The target is a DUF1858 domain-containing protein from Bacillota.

Target sequence: MDQIIIASNTSVYELVNKYPQILEIMVDLGFKDIVKPGILQTMGKVMTLEKGAKMKKIAWEEIVNKFEAKGFSIV

Starting nanobody, numbered sequentially along the chain: QVQLQESGGGLVQPGGSLRLSCIASGRTEGLYVVGWFRQVPGKERTFVSGILGPRDITYYVNSVKGRFTISRDRAKNTVYLQMNSLKPEDTAVYYCAAEDLKPMRLYWGQGTQVTVSS

Predicted starting complex, target first:
Amino acid sequence: MDQIIIASNTSVYELVNKYPQILEIMVDLGFKDIVKPGILQTMGKVMTLEKGAKMKKIAWEEIVNKFEAKGFSIV
Amino acid sequence: QVQLQESGGGLVQPGGSLRLSCIASGRTEGLYVVGWFRQVPGKERTFVSGILGPRDITYYVNSVKGRFTISRDRAKNTVYLQMNSLKPEDTAVYYCAAEDLKPMRLYWGQGTQVTVSS
């Protein structure tokens, strides 16, 4: 089963620009600020999944499992 | 280019209701999120509510949860903000904002005044 490879240190802005479906995955994980217009173009350029997980205190395994279920492998 | 036009503001008594509309026109296919902000004179615009993606995932700031409902009519390219149980603290100019993915740009409407006063 082929999965799309993404890096844990890629900015949220870049991830969403390349794979728009990541927006809804992030909201499902609890990253609710992304619903605010303008956040991707500002905070999203410096935010990564790794930084976001630490800030929101979400277990890294939970993020990896959700992304893998949607066809993304995080490295 | 995207243009946003708000309507539905007005004067209402405390406890009353208003429905705001935001009609989007132009190249709207790339808009992934539409939301409402509000601004009181002398303060910065603050986020109120947003609706995201094809699943219509909604989000509300705590001060409006349970009173405001955001919804979308895709056939009309229109986002609504139903505002119930209005309070004087809700008095502000309400702005529609939309964000496009390609290119990633933020668009604003011109605003509609909501005044809640007895």
């Amino acid at each position: 089963m082929d999965q799309i490879i993404i890096a844990s240190n890629t900015s949220v802005y870049e991830l969403v620009n390349k794979y728009p479906q990541i927006l809804e995955i992030m909201v499902d994980l609890g990253f609710k600020d992304i619903v605010k217009p303008g956040i991707l173009q500002t905070m999203g350029k410096v935010m990564t999944l790794e930084k976001g997980a630490k800030m929101k205190k979400i277990a890294w395994e939970e993020i990896v499992n959700k992304f893998e279920a949607k066809g993304f492998s995080i490295v | 280019q995207v243009q946003l036009q708000e309507s539905g503001g007005g004067l209402v008594q405390p406890g009353g209701s208003l429905r705001l509309s935001c009609i989007a026109s132009g190249r709207t296919e790339g808009l992934y999120v539409v939301g409402w902000f509000r601004q009181v004179p002398g303060k910065e615009r603050t986020f109120v509510s947003g609706i995201l993606g094809p699943r219509d995932i909604t989000y509300y700031v705590n001060s409006v949860k349970g009173r405001f409902t955001i919804s979308r009519d895709r056939a009309k390219n229109t986002v609504y903000l139903q505002m119930n149980s209005l309070k004087p603290e809700d008095t502000a100019v309400y702005y529609c904002a939309a964000e496009d993915l390609k290119p990633m740009r933020l668009y604003w409407g011109q605003g509609t005044q909501v005044t809640v006063s007895s």

Every effect described here rests on how a structure prediction model rates the interface, so structures and outcomes alike are computed, not measured.

Round 1 makes the mutation Y59H in CDR2, and the predicted effect is positive. Histidine lies against target K32 and V35, just as tyrosine did. The smaller ring may fit more easily, though the unchanged contacts do not explain the gain. Y59H enters the running best.

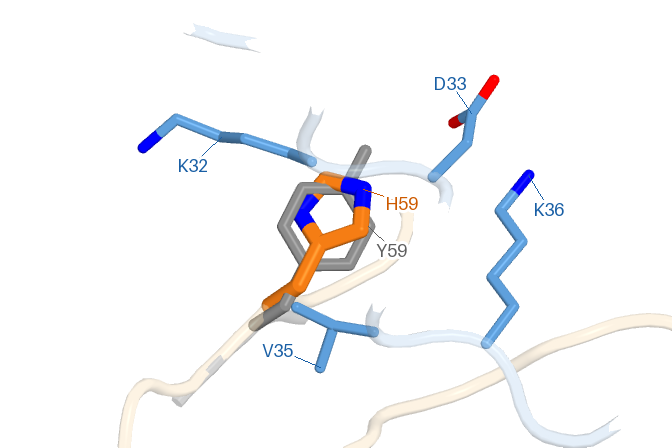
Y59H near target K32, D33, V35 and K36, with the old side chain in gray, the new one in orange and target residues in blue. In every panel, a dashed line is a polar contact in that particular model; the text counts only contacts that most of the models share.

In round 2, L52P/R55V/L101I/L106E gives a much poorer predicted binder, with no reliable pose. In CDR2, L52 had rested on target I34 and V35, and R55 had formed salt bridges with target E24 and D28, which valine cannot do. In CDR3, L101 had touched target P20, while L106 had covered target P37 and G38, an unpromising spot for a charge. Any of these changes could be responsible.

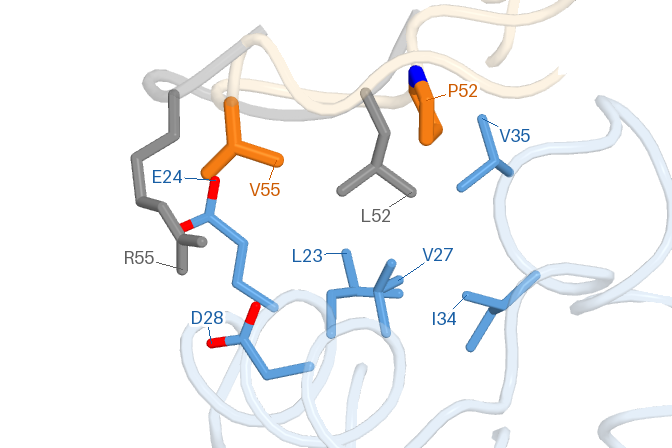
L52P/R55V laid onto the earlier pose, with target L23, E24, V27, D28, I34 and V35.

Round 3 tries Y32F/L106F, with a negative predicted effect. F32 in CDR1 keeps the tyrosine's contacts with target L23 and L40, and F106 still covers target P37 and G38. The contacts therefore do not explain the decline, and the pair is dropped.

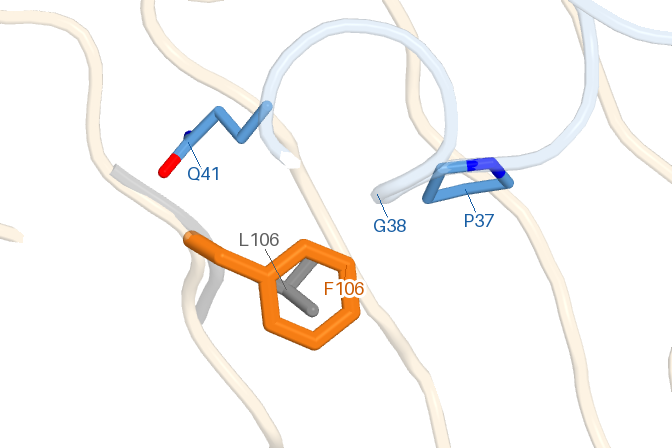
L106F beside target P37, G38 and Q41.

For A97R/L106F, in round 4, the predicted effect is strongly negative, and the model cannot place the binder with confidence. A97, at the base of CDR3, had sat against target P37. Since F106 still allowed a pose in round 3, the likelier cause is a long, charged arginine crowding that proline.

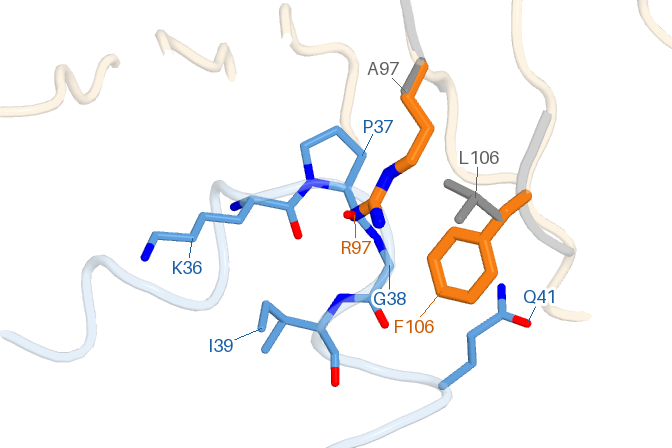
A97R/L106F laid onto the earlier pose, with target K36, P37, G38, I39 and Q41.

Round 5 tests H59W, a far poorer predicted binder. No dependable pose remains. Both histidine and tyrosine fit against target K32 and V35, which suggests room for one ring but not for tryptophan's two.

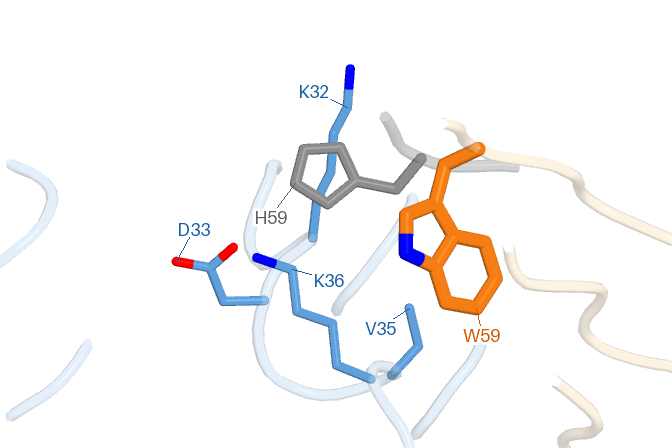
H59W near target K32, D33, V35 and K36.

E99L follows in round 6, and its predicted effect is sharply negative. The CDR3 glutamate had hydrogen-bonded to target Q41 and to the backbone of target G38. A leucine side chain can make neither bond, which probably explains why the pose becomes uncertain.

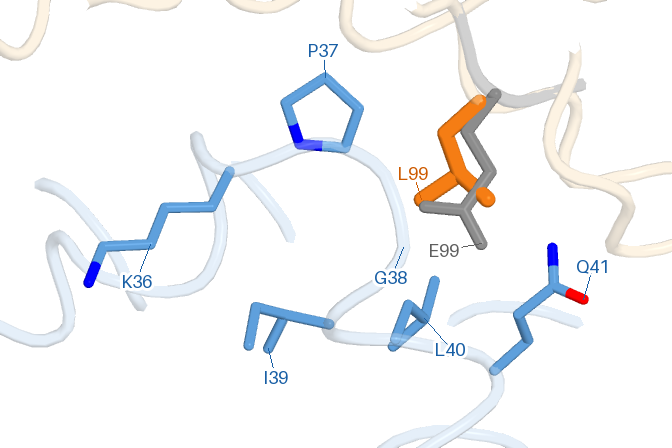
E99L laid onto the earlier pose, among target residues K36 to Q41.

Round 7 combines E29S/V34M/H59Y/P103I into a much poorer predicted binder whose placement is unresolved. Binder E29 and P103 had no lasting target contact, V34 only grazed target P37, and Y59 was already accommodated in the starting design. The old contacts offer little explanation, though altered CDR conformations are a possibility.

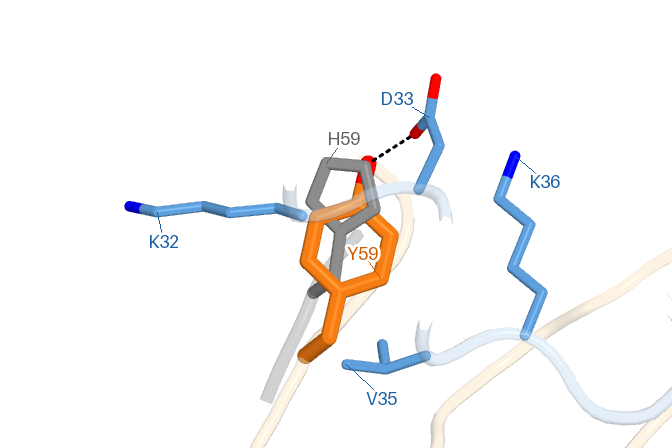
H59Y near target K32, D33, V35 and K36.

With G35P/L52K in round 8, the predicted effect is strongly negative, and no convincing complex forms. Binder G35 had lain at the edge of target P37, and proline restricts the backbone there. Lysine at 52 brings a charge to where leucine met the nonpolar target I34 and V35. Either could upset the fit.

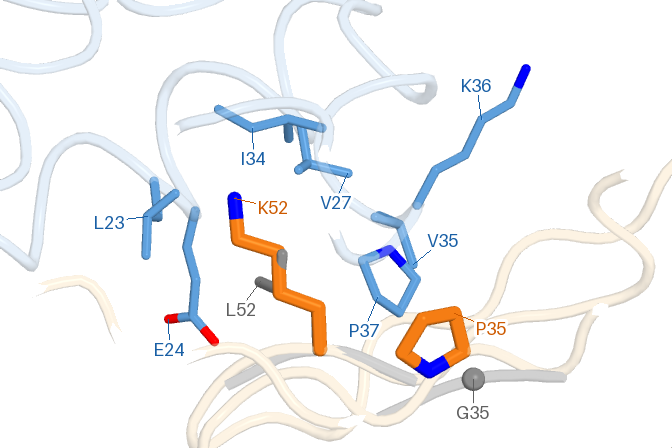
G35P/L52K laid onto the earlier pose, with target L23, E24, V27, I34, V35, K36 and P37.

Round 9 introduces I57M/D100R, and the result is a much better predicted binder. In CDR2, the longer, flexible methionine keeps isoleucine's contacts with target E24 and V27 and also reaches D28. Position 100 in CDR3 has no persistent target contact before or after, so any benefit from its charge reversal may be indirect. Binder R55 loses its salt bridge to target E24, and binder E99 its packing against target G38. Neither mutation is tested alone, so they share the credit, and both join the running best.

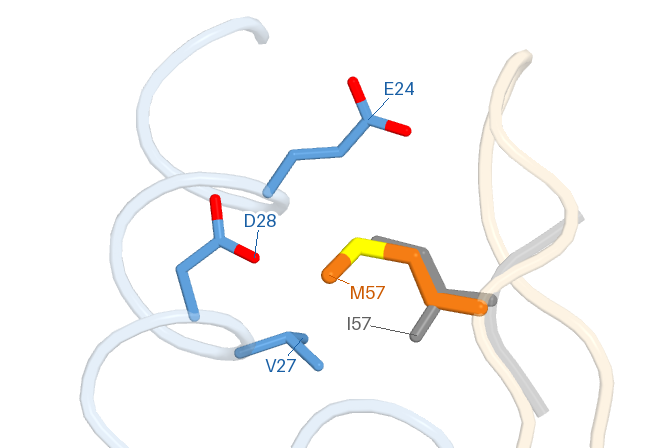
I57M beside target E24, V27 and D28.

In round 10, L52Y has a large negative predicted effect. Leucine in the running best nestles among target L23, I34 and V35, whereas the tyrosine variant has no trustworthy pose. A bulky ring with a hydroxyl seems ill suited to this hydrophobic patch.

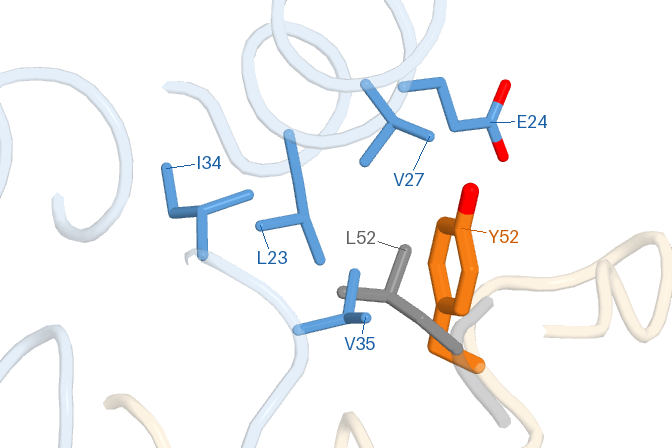
L52Y with target L23, E24, V27, I34 and V35.

Round 11 pairs Y32I/V34E in CDR1, and the predicted effect is neutral. I32 keeps target L23 but no longer reaches L40, while E34, like valine, only brushes target P37. Binder H59 picks up target K36. Binder E99 trades packing on target Q41 for a hydrogen bond to its backbone and renewed contact with G38. These shifts may cancel, and the running best is unchanged.

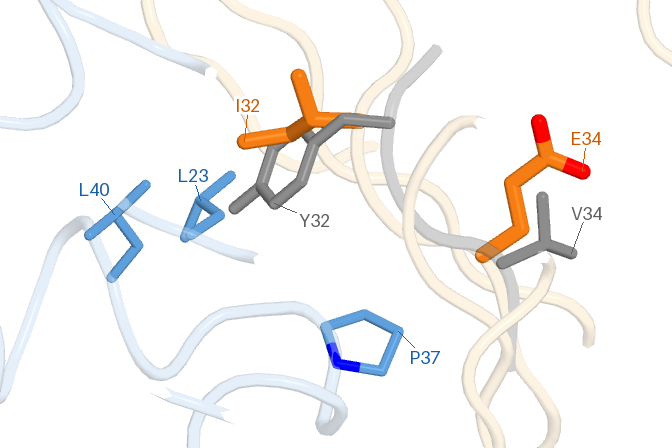
Y32I/V34E with target L23, P37 and L40.

L52V, in round 12, yields a far poorer predicted binder that the model cannot dock reliably. Valine is hydrophobic but shorter, and probably cannot span target L23, I34 and V35 as leucine does. Alongside L52Y, this suggests a need for a particular size and shape.

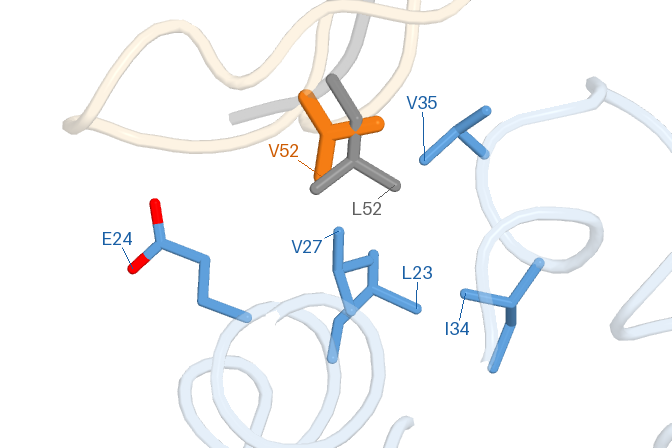
L52V with target L23, E24, V27, I34 and V35.

Round 13 makes V33A in CDR1, and the predicted effect is negative. Valine sat snugly on target V35 and P37, which alanine hardly reaches. Binder Y32 gains a hydrogen bond to the backbone of target P20 but leaves L40, and binder E99 stops packing against target Q41. The two missing methyl groups appear to loosen the nonpolar fit.

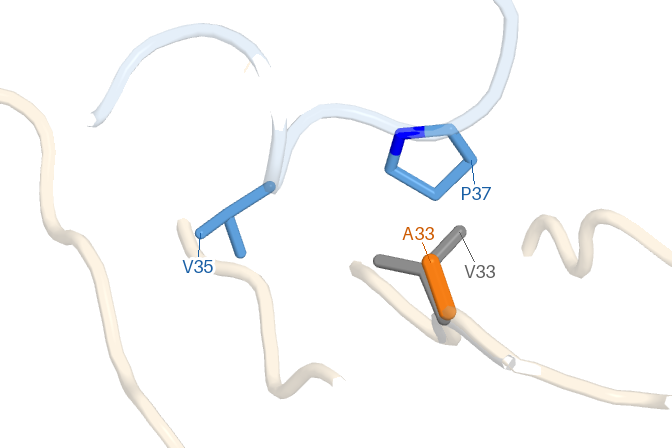
V33A beside target V35 and P37.

Round 14 brings T58L/H59Y/L101M/L106W, a much poorer predicted binder with no settled pose. In CDR2, T58 had skimmed target V35, and H59 had met K32 and V35. In CDR3, L101 had touched target V16 and P20, and L106 target P37 and G38. Tryptophan may crowd that target loop, but the four mutations cannot be separated.

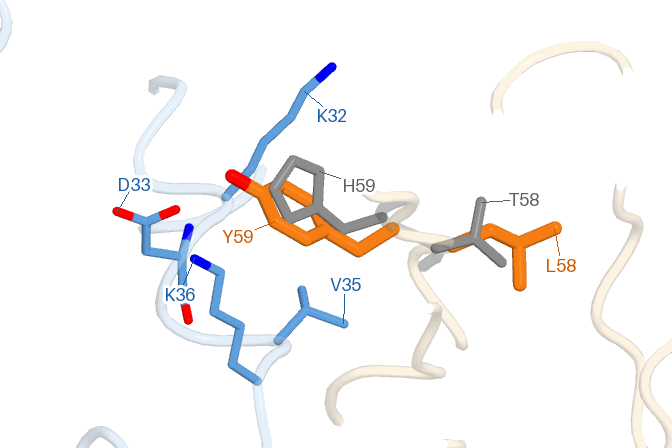
T58L/H59Y laid onto the earlier pose, with target K32, D33, V35 and K36.

The predicted effect of L52F/R105K in round 15 is strongly negative. F52 keeps target L23 and V35 but exchanges I34 for E24 and V27. Binder M57 loses target D28, and binder L106 loses target G38. K105 in CDR3 only grazes target Q41, as arginine did, so the ring at 52 is the likelier cause, consistent with L52Y.

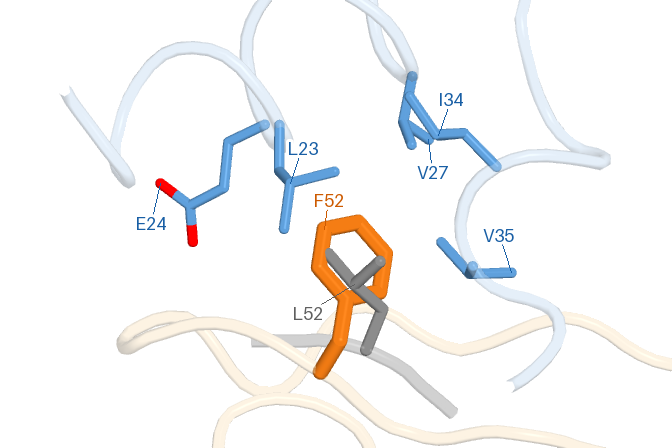
L52F with target L23, E24, V27, I34 and V35.

In round 16, Y32F/M57R makes a poorer predicted binder. R57 forms salt bridges with target E24 and D28 and still touches V27, while F32 keeps target L23 and L40. Binder H59 and E99 gain contact with target K36 and G38, respectively, but the backbone of binder R55 loses its hydrogen bond to target E24. The two arginines may compete for the same acids, although Y32F, also present in round 3, could contribute.

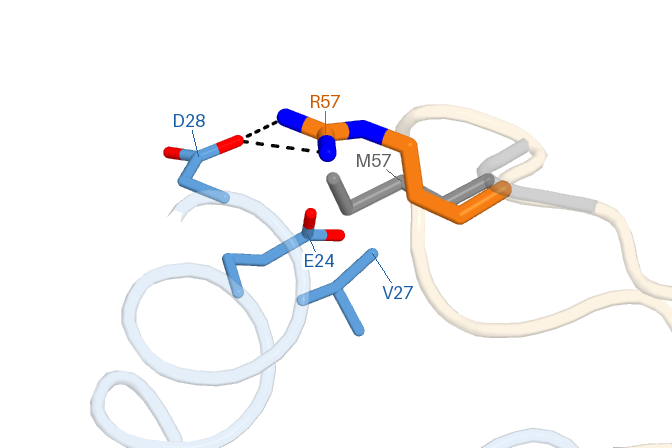
M57R beside target E24, V27 and D28.

Round 17 tests G35V/L106I, with a large negative predicted effect and no credible pose. Binder G35 and L106 had both bordered target P37, with L106 also covering G38. Both replacements branch close to the backbone and may crowd this loop, but neither is isolated.

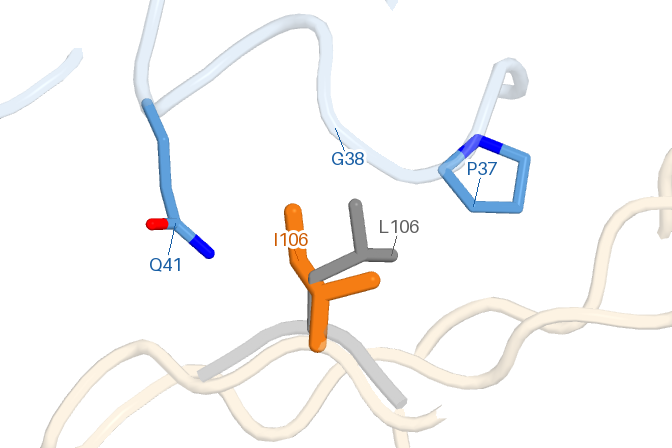
L106I laid onto the earlier pose, with target P37, G38 and Q41.

Round 18 applies Y32I/V34R/M104A/R105F, and the predicted effect is positive. I32 and A104 both give up target L40, with I32 retaining L23 and A104 retaining Y13 and Q41. R34 lightly touches target V35 and P37. Where R105 only brushed target Q41, F105 hydrogen-bonds to it through the binder backbone. Binder R55 regains its salt bridge with target E24, E99 packs against target P37 and G38, and L101 leaves target P20. CDR3 may be settling into a closer fit, though no single mutation can be credited. All four are kept.

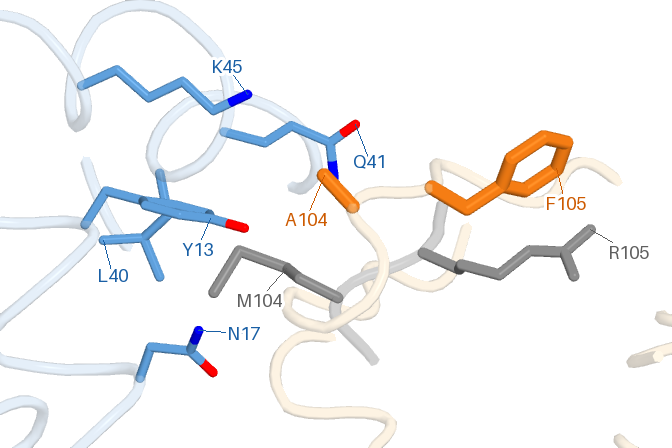
M104A/R105F with target Y13, N17, L40, Q41 and K45.

The best design overall carries Y32I/V34R/I57M/Y59H/D100R/M104A/R105F. It is a much better predicted binder than the starting nanobody, with a confidently modelled interface.

Final sequence: QVQLQESGGGLVQPGGSLRLSCIASGRTEGLIVRGWFRQVPGKERTFVSGILGPRDMTHYVNSVKGRFTISRDRAKNTVYLQMNSLKPEDTAVYYCAAERLKPAFLYWGQGTQVTVSS

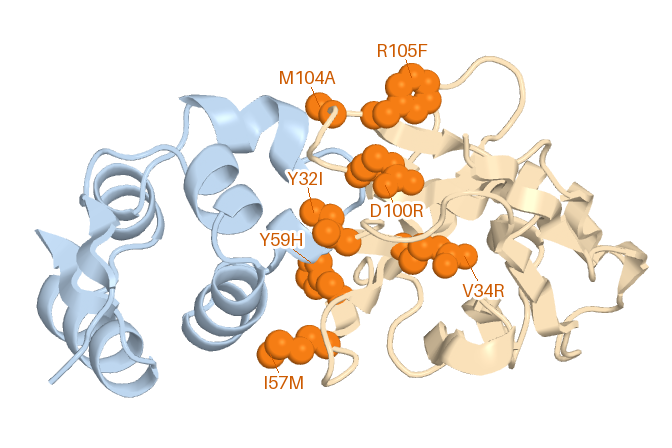
The whole final complex, with the target in pale blue, the binder in pale orange and side chains that differ from the start as orange spheres.

The predictions favor a close, nonpolar fit around target V35 and the P37 loop. Binder V33 covers both, while A97, L106 and framework F37 and F47 surround the proline. Binder position 52 is best served by leucine, which meets target L23, V27, I34 and V35. A single ring suits binder position 59, beside target K32, with histidine preferred to tyrosine.

Polar contacts flank this core. In the favored design, binder R55 pairs with target E24 and D28, with methionine packed alongside at 57. Binder E99 hydrogen-bonds to target G38 and Q41, and the binder backbone at 100 and 105 also engages Q41. Binder L101 lies against target Y13, V16, N17 and L40. Positions 32, 34 and 104 of the binder accept quite different side chains, at least in combination.

The predictions argue against smaller or aromatic residues at binder position 52, alanine at 33, tryptophan at 59 and leucine in place of E99. Less certainly, since these mutations come only in combinations, they discourage replacing binder G35, A97 or L106, or adding a second arginine at 57.